Changes to a minibinder against a SnoaL-like protein

The target was a SnoaL-like domain-containing protein from Flavobacteriaceae, with this sequence: MKTNLLISLVGILLFSCKPSESTQKLNIKADNILMKVFETGDVGKLDNIIATDFVNHAGGDKLGLDSLKVMVRGFHSNVKNPKMENITQMANDDYVCDWVRFTGNNPVIVVESMEVTRYANGFAQEHWFFRK

The starting binder had this sequence: MSKLEREIARLQAELARLFQRIPQLLDEWYASGRDPKIYKQAEEAVQKFMEVYEEYLEVEKKLAAEQ

Co-folded model of the target and the binder:
């Protein structure tokens, strides 16, 4: 009975990720979801990876999860058969950078960019877009 | 170490330097009050990274062809 409470307290402390390596892994996992959402438009997948004070510098410093969902839905309403190829990905303790090639039909679109995102413990804090 | 292998090592070091620099420039950009000159430096670092990476891929292709 009391042992289960102590295990729960230890379990709560263990929710804290280990230093930089486990944080980087959480950030990469969140970033892979974000890139997949950019491809698919499945904005519900964003609910657990976007910080409440998130800033998207791509498109005028839009704030928060709901603003990001609107932006993703907006460009998906204008593009058919969207696909995103990851050319390379680089990460440090808090940044993940993806060089991606985005394609779509109606209209025909081909865009290459560096998608740069700053994370804290698996939550996206800031996002930049650098078109190739 | 062969000529191509030394070139790959040089290009990998440059890629690592550029990747380290891009986040530093973005942090500096924010700290400066979003100075557009610093933002342009970040854009240039991204473009340079892409150029160096394409060169790295070409050198890797040449090395594979020699073996």

Every structure and effect described here came from a computational model, so each is a plausible prediction that has not been verified by experiment.

1. We began with the binder's leucine 26 changed to alanine and arginine 34 to asparagine. Leu26 had rested against the target's Trp128 and Phe130, and Arg34 had formed a salt bridge with its Asp61. Incorporating these changes was predicted to reduce affinity sharply. Ala26 reached only Trp128, and the uncharged Asn34 hardly met Asp61. Losing either the greasy contact or the charge pair could have been costly, and the starting design remained the running best.

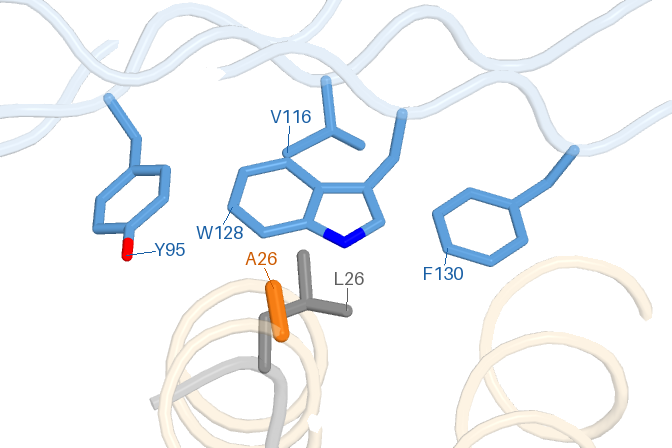
Leucine 26 to alanine, with the old side chain in gray, the new one in orange, and the target's Tyr95, Val116, Trp128 and Phe130 in blue. These views use one predicted model apiece and draw its polar contacts as dashes; the discussion ignores those that don't recur across predictions.

2. Next came arginine 34 to lysine, at the Asp61 salt bridge, and methionine 50 to phenylalanine. Met50 had nestled among the target's Trp99, Ser113, Met114 and Lys132. Per the model, the pair probably left recognition of the target intact. Lysine kept the bridge and phenylalanine kept methionine's neighbors, so similar chemistry seemed to do a similar job. Neither change was kept.

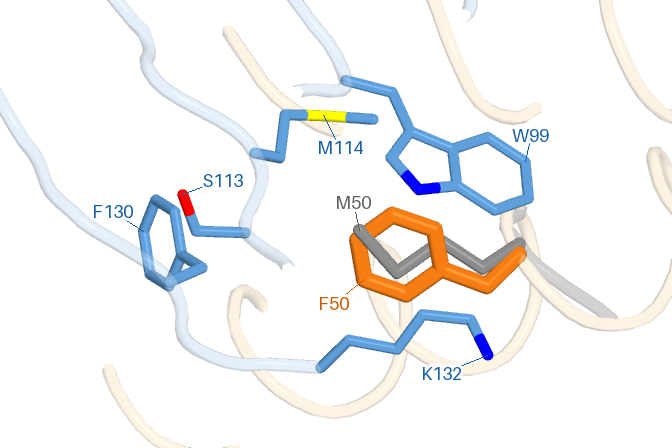
Methionine 50 to phenylalanine near the target's Trp99, Ser113, Met114 and Lys132, with the old binder laid onto the new pose.

3. This variant took aspartate 27 to phenylalanine and tyrosine 53 to histidine. Asp27 had hydrogen-bonded to the target's Tyr95, while Tyr53 lay against its Thr88 and Trp99. The modeled complex suggested much looser binding than for the running best. Phe27, whose side chain cannot make that bond, found no stable partner, and the smaller His53 retained only Trp99. The binder's Glu54 also came near the target's Glu112, a potentially repulsive pairing.

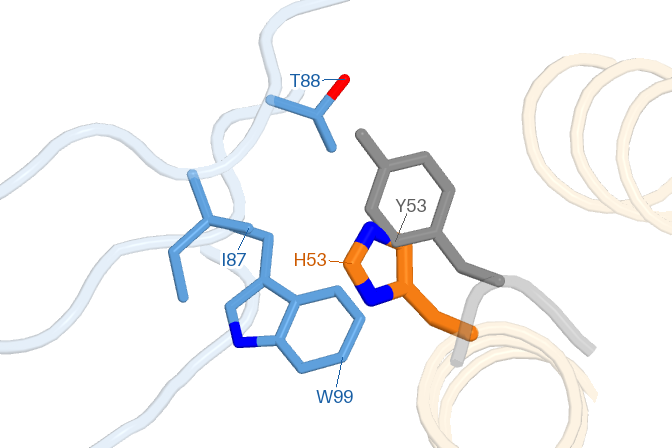
Tyrosine 53 to histidine beside the target's Ile87, Thr88 and Trp99.

4. Now consider leucine 26 to phenylalanine and valine 46 to leucine. Both original residues had touched the target's Phe130, with Leu26 also meeting Trp128 and Val46 meeting Met114. Incorporating the pair was expected to leave affinity about the same. Leu46 kept its neighbors, while Phe26 lay against Tyr95, Val116 and Phe130 and gained a backbone hydrogen bond to Tyr95. The binder shifted, and its Phe19 traded the target's Ala91, Asn92 and Cys97 for Gln89. Gains and losses apparently balanced, and the running best stood.

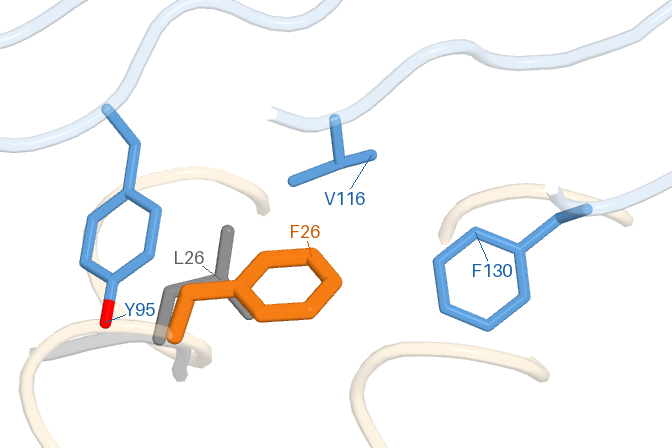
Leucine 26 to phenylalanine near the target's Tyr95, Val116 and Phe130, with the old binder laid onto the new pose.

5. Here the changes were phenylalanine 19 to leucine and glutamate 54 to arginine. Phe19 had covered the target's Met90, Ala91, Asn92 and Cys97, and Glu54 had touched its Trp99 and paired with its Lys132. Per the model, recognition was probably severely impaired. No reliable binding arrangement emerged, so there were no contacts to read. A positive arginine facing Lys132 was a plausible cause, though the leucine may have contributed.

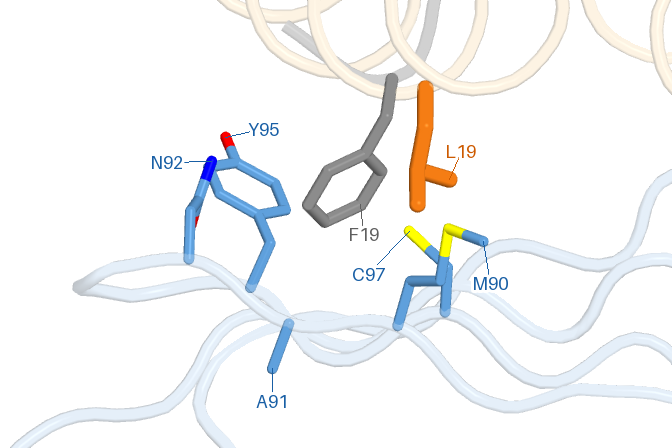
Phenylalanine 19 to leucine by the target's Met90, Ala91, Asn92 and Cys97.

6. We then had proline 23 to phenylalanine and tyrosine 39 to isoleucine. Pro23 had sat against the target's Tyr95, and Tyr39 against its Trp128 and Phe130. The modeled complex suggested that this variant loosened binding relative to the running best. Phe23 added Asn92 and Cys97 to its neighbors, but Ile39 lost Trp128, the binder moved, and its Phe19 left Asn92. The new ring may have crowded Phe19, or isoleucine may have covered the aromatic patch less well.

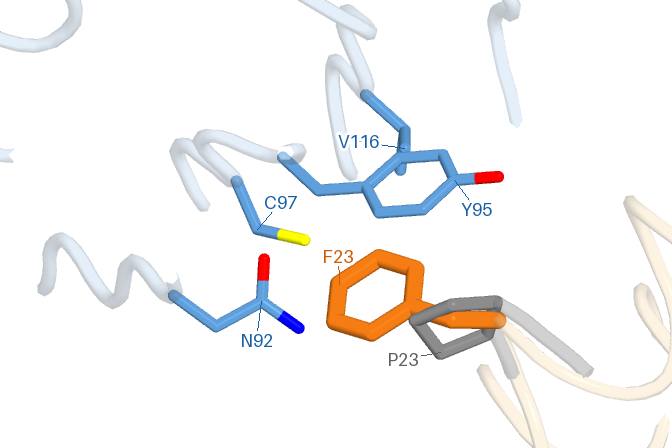
Proline 23 to phenylalanine near the target's Asn92, Tyr95 and Cys97, with the old binder laid onto the new pose.

7. Leucine 26 to alanine returned, this time with glutamate 54 to alanine. The leucine had touched the target's Trp128 and Phe130, and the glutamate its Trp99 and Lys132. Incorporating both was predicted to cut affinity greatly. The model could not place the binder with confidence. Trimming side chains at widely separated sites probably removed too much support, and Ala26 had now appeared in two poor variants, though never alone.

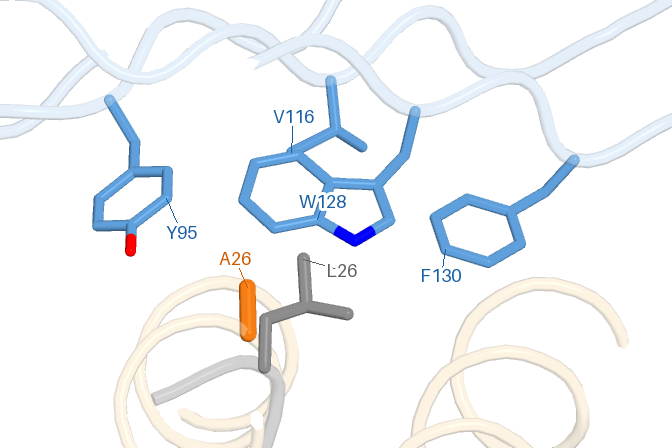
Leucine 26 to alanine beside the target's Tyr95, Val116, Trp128 and Phe130.

8. The next variant changed tyrosine 39 to aspartate and tyrosine 53 to arginine. The first ring had met the target's Trp128 and Phe130, the second its Thr88 and Trp99. Per the model, recognition probably suffered badly. Again no trustworthy arrangement appeared. Charged groups are costly to withdraw from water, so they were likely poor substitutes against these largely nonpolar surfaces.

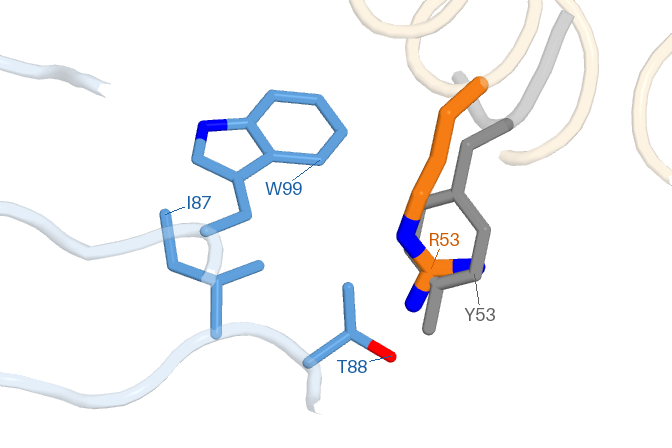
Tyrosine 53 to arginine near the target's Ile87, Thr88 and Trp99.

9. Leucine 26 to phenylalanine was then paired with alanine 42 to phenylalanine. Leu26 had leaned on the target's Trp128 and Phe130, whereas Ala42 only grazed Phe130. The modeled complex suggested far looser binding than for the running best. The binder's placement was uncertain. Since Phe26 had been tolerated in variant 4, the likelier problem was a ring at position 42, alone or competing with Phe26 for room.

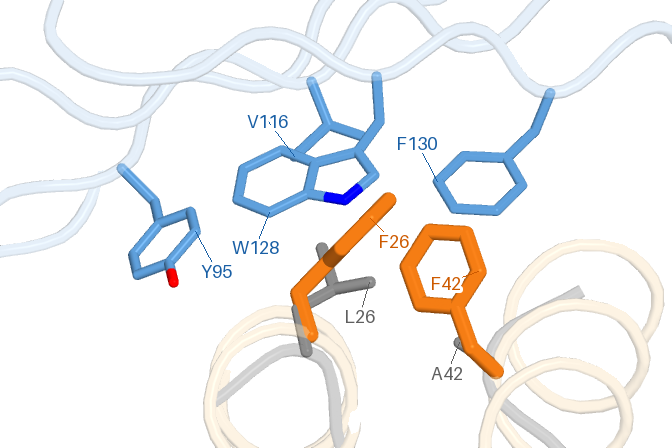
Leucine 26 and alanine 42 to phenylalanine near the target's Trp128 and Phe130, with the variant laid onto the earlier pose.

10. We moved to phenylalanine 19 to isoleucine and tyrosine 39 to glutamate. Phe19 had spanned the target's Met90, Ala91, Asn92 and Cys97, and Tyr39 its Trp128 and Phe130. Incorporating these changes was predicted to lower affinity steeply. The binder shifted, Ile19 held only Met90 and Cys97, and Glu39 made no lasting contact. As in variant 8, an acid seemed ill suited to the aromatic patch, although the isoleucine could have shared the blame.

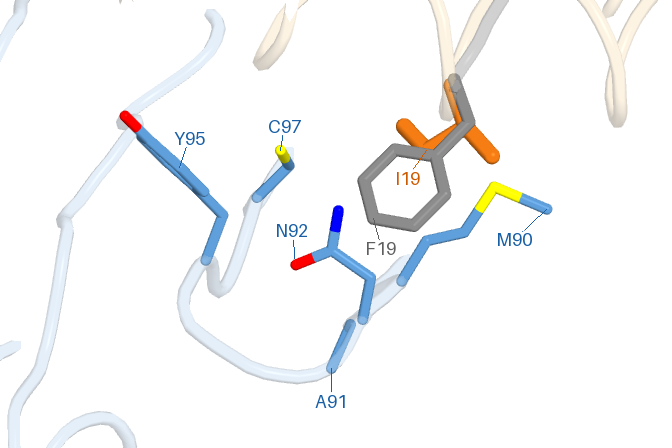
Phenylalanine 19 to isoleucine by the target's Met90, Ala91, Asn92 and Cys97.

11. In the second helix, methionine 50 and tyrosine 53 were each changed to isoleucine. Both had touched the target's Trp99, with Met50 also reaching Ser113, Met114 and Lys132, and Tyr53 reaching Thr88. Per the model, this probably impaired recognition greatly. The isoleucines kept those neighbors except Ser113, and the binder's Gln47 lost its hydrogen bond to the backbone of the target's Arg131. Such modest losses did not explain the drop, but short, branched side chains may have fitted Trp99 less snugly.

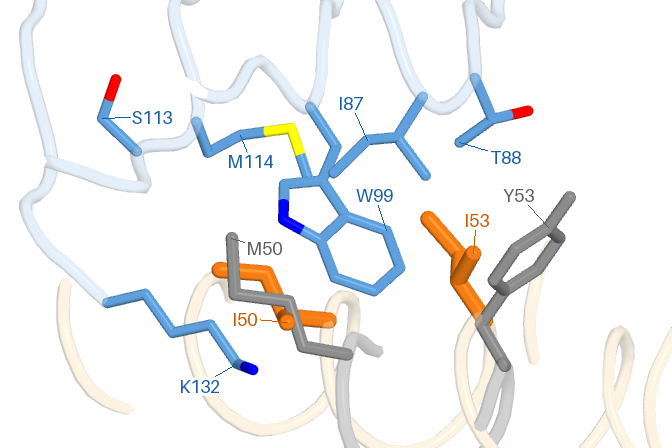
Methionine 50 and tyrosine 53 to isoleucine around the target's Thr88, Trp99, Ser113 and Met114.

12. Then came phenylalanine 19 to methionine and phenylalanine 49 to arginine. Both rings had touched the target's Met90, with Phe19 extending to Ala91, Asn92 and Cys97, and Phe49 to Met114. The modeled complex suggested weaker binding than for the running best. Yet both replacements kept those neighbors, and Met19 added Tyr95. The cost may have come from placing arginine's charge against greasy methionines.

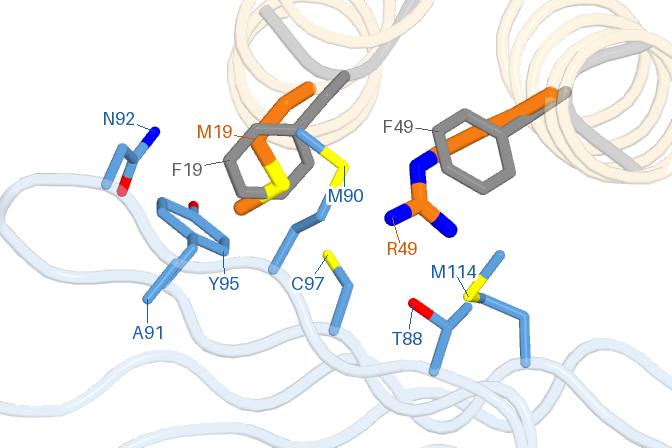
Phenylalanine 19 to methionine and phenylalanine 49 to arginine near the target's Met90, Tyr95, Cys97 and Met114.

13. This variant combined tryptophan 29 to phenylalanine with methionine 50 to phenylalanine. Trp29 had contacted the target's His57 and Trp128, and Met50 its Trp99, Ser113, Met114 and Lys132. Incorporating the two was expected to reduce affinity by a wide margin. Phe50 kept its neighbors, but Phe29 lost His57, the binder shifted, and its Arg34 abandoned the target's Asp61 for Glu126. Because variant 2 had tolerated Phe50, the smaller ring at position 29 was the stronger suspect.

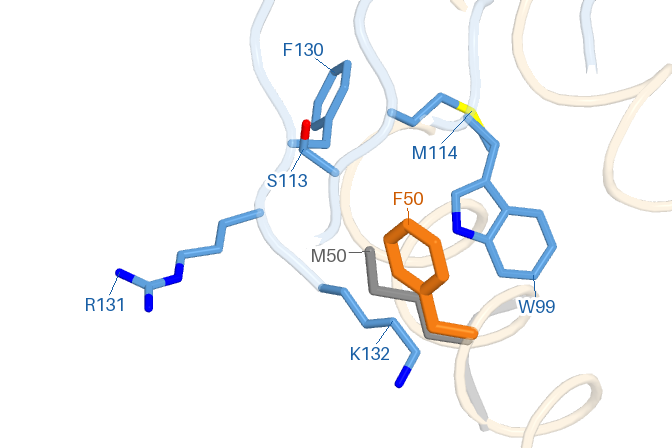
Methionine 50 to phenylalanine near the target's Trp99, Ser113, Met114 and Lys132, with the old binder laid onto the new pose.

14. Arginine 34 to lysine was next joined by tyrosine 39 to phenylalanine. Arg34 had paired with the target's Asp61, and Tyr39 had lain against its Trp128 and Phe130. Per the model, recognition was probably unaffected. All these contacts survived, suggesting that the ring at position 39 mattered more than its hydroxyl. The starting design was still the running best.

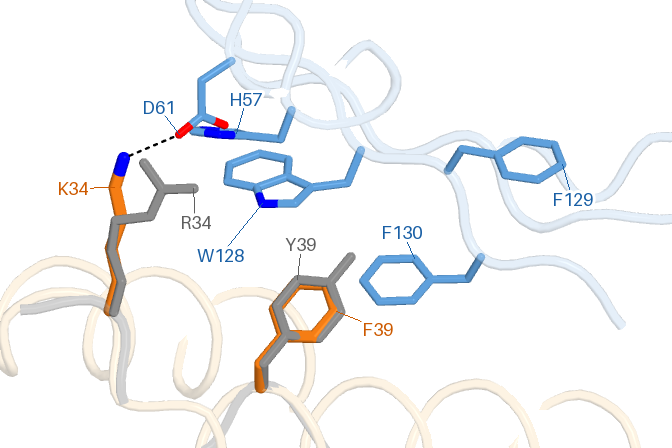
Tyrosine 39 to phenylalanine and arginine 34 to lysine near the target's Asp61, Trp128 and Phe130.

15. We then saw tyrosine 30 to leucine together with arginine 34 to lysine. Tyr30 had only brushed the target's Glu126, while Arg34 bridged to its Asp61. The modeled complex suggested that this pair tightened binding relative to the running best. Lys34 kept the bridge, and Leu30 lightly touched His57, Glu126 and Trp128. Lysine had appeared twice without a gain, which pointed toward the leucine, although such faint contacts offered little explanation. This variant became the running best.

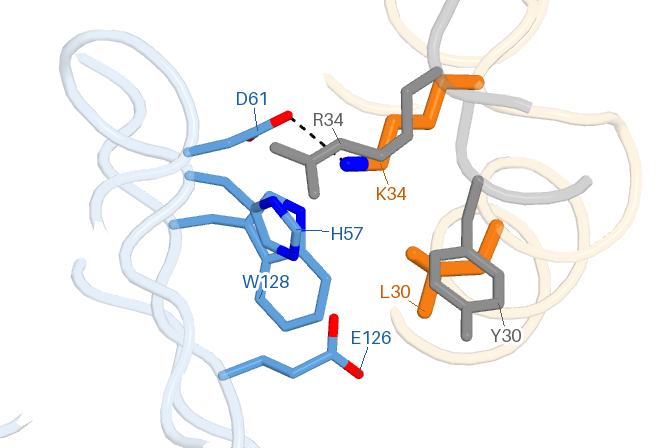
Arginine 34 to lysine and tyrosine 30 to leucine near the target's His57, Asp61, Glu126 and Trp128.

16. On that new background came phenylalanine 19 to valine and proline 23 to glycine. Phe19 had covered the target's Met90, Ala91, Asn92 and Cys97, and Pro23 its Tyr95. Incorporating these changes was predicted to boost affinity. Val19 kept the same neighbors, while Gly23 hardly reached Tyr95. The binder's Leu15 now met Met90, its Gln20 hydrogen-bonded to Asn92, and its Phe49 reached Thr88, although Gln47 lost Arg131 and Lys132, and Met50 lost Ser113. Less bulk, or removing a helix-distorting proline, may have let the first helix settle better. Both changes entered the running best.

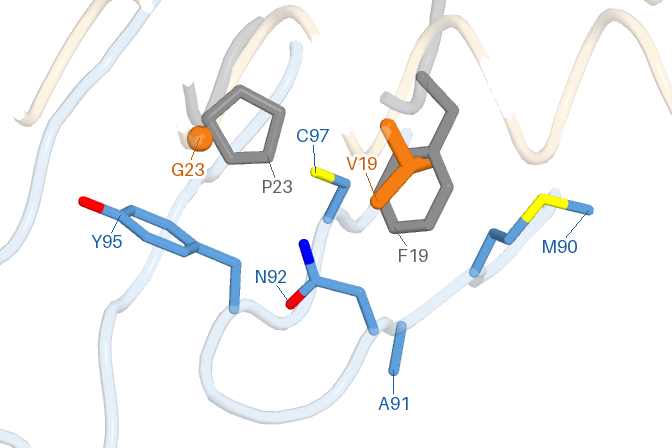
Phenylalanine 19 to valine and proline 23 to glycine by the target's Met90, Asn92, Tyr95 and Cys97.

17. This variant took leucine 30 to phenylalanine and phenylalanine 49 to tyrosine. Leu30 had skimmed the target's Glu126, and Phe49 had rested on its Thr88, Met90 and Met114. Per the model, recognition was probably much impaired. Both new residues kept those neighbors, and the binder's Glu54 regained a salt bridge to Lys132 that the running best lacked. However, its Leu26 and Ala42 lost the target's Phe130, and Val19 lost Ala91. A hydroxyl beside the methionines, or renewed bulk at position 30, may have unsettled the fit, and neither change was kept.

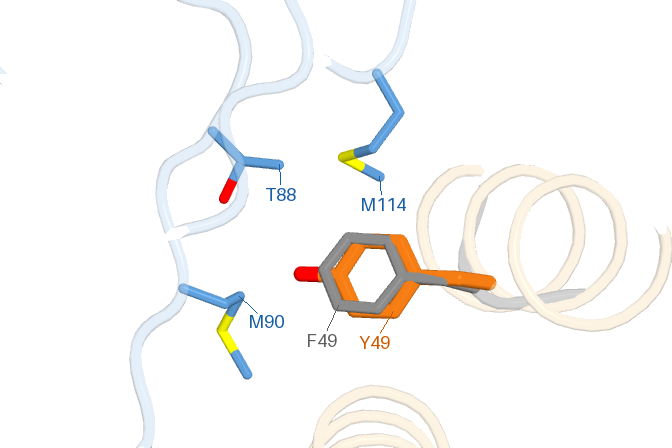
Phenylalanine 49 to tyrosine against the target's Thr88, Met90 and Met114.

The overall best was variant 16, which carried Val19, Gly23, Leu30 and Lys34 and was predicted to bind far better than the starting design. Its sequence was: MSKLEREIARLQAELARLVQRIGQLLDEWLASGKDPKIYKQAEEAVQKFMEVYEEYLEVEKKLAAEQ

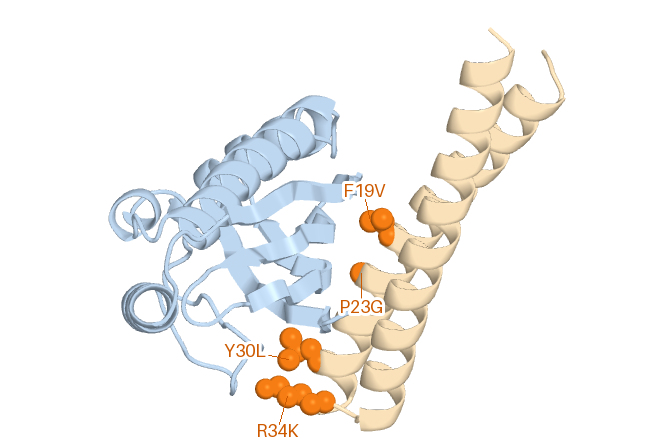
The final complex, with the target in pale blue, the binder in pale orange, and side chains that differ from the start as orange spheres.

So what did this target want? Changes always came in pairs, so lessons about single positions remained inferences. The predictions favored nonpolar coverage of its strands. Around the target's Trp128 and Phe130, that meant leucine or phenylalanine at binder position 26, tryptophan at 29, an aromatic ring at 39, a small residue at 42, and valine or leucine at 46. Across its Thr88, Met90, Trp99 and Met114, they favored phenylalanine at 49, methionine or phenylalanine at 50, and tyrosine at 53. Valine at 19 with glycine at 23 suited the stretch from Met90 to Cys97, and leucine was preferred at 30.

Among polar residues, the predictions favored a positive charge at 34 for the target's Asp61, and the best design had hydrogen bonds from Asp27 to Tyr95 and from Gln20 to Asn92. Glutamate at 54 appeared worth keeping beside Trp99, even without its salt bridge. The features to avoid, on these predictions, were charges at 39, 49 or 53, arginine or alanine at 54, alanine at 26, a smaller ring at 29, and large rings at 23 or 42.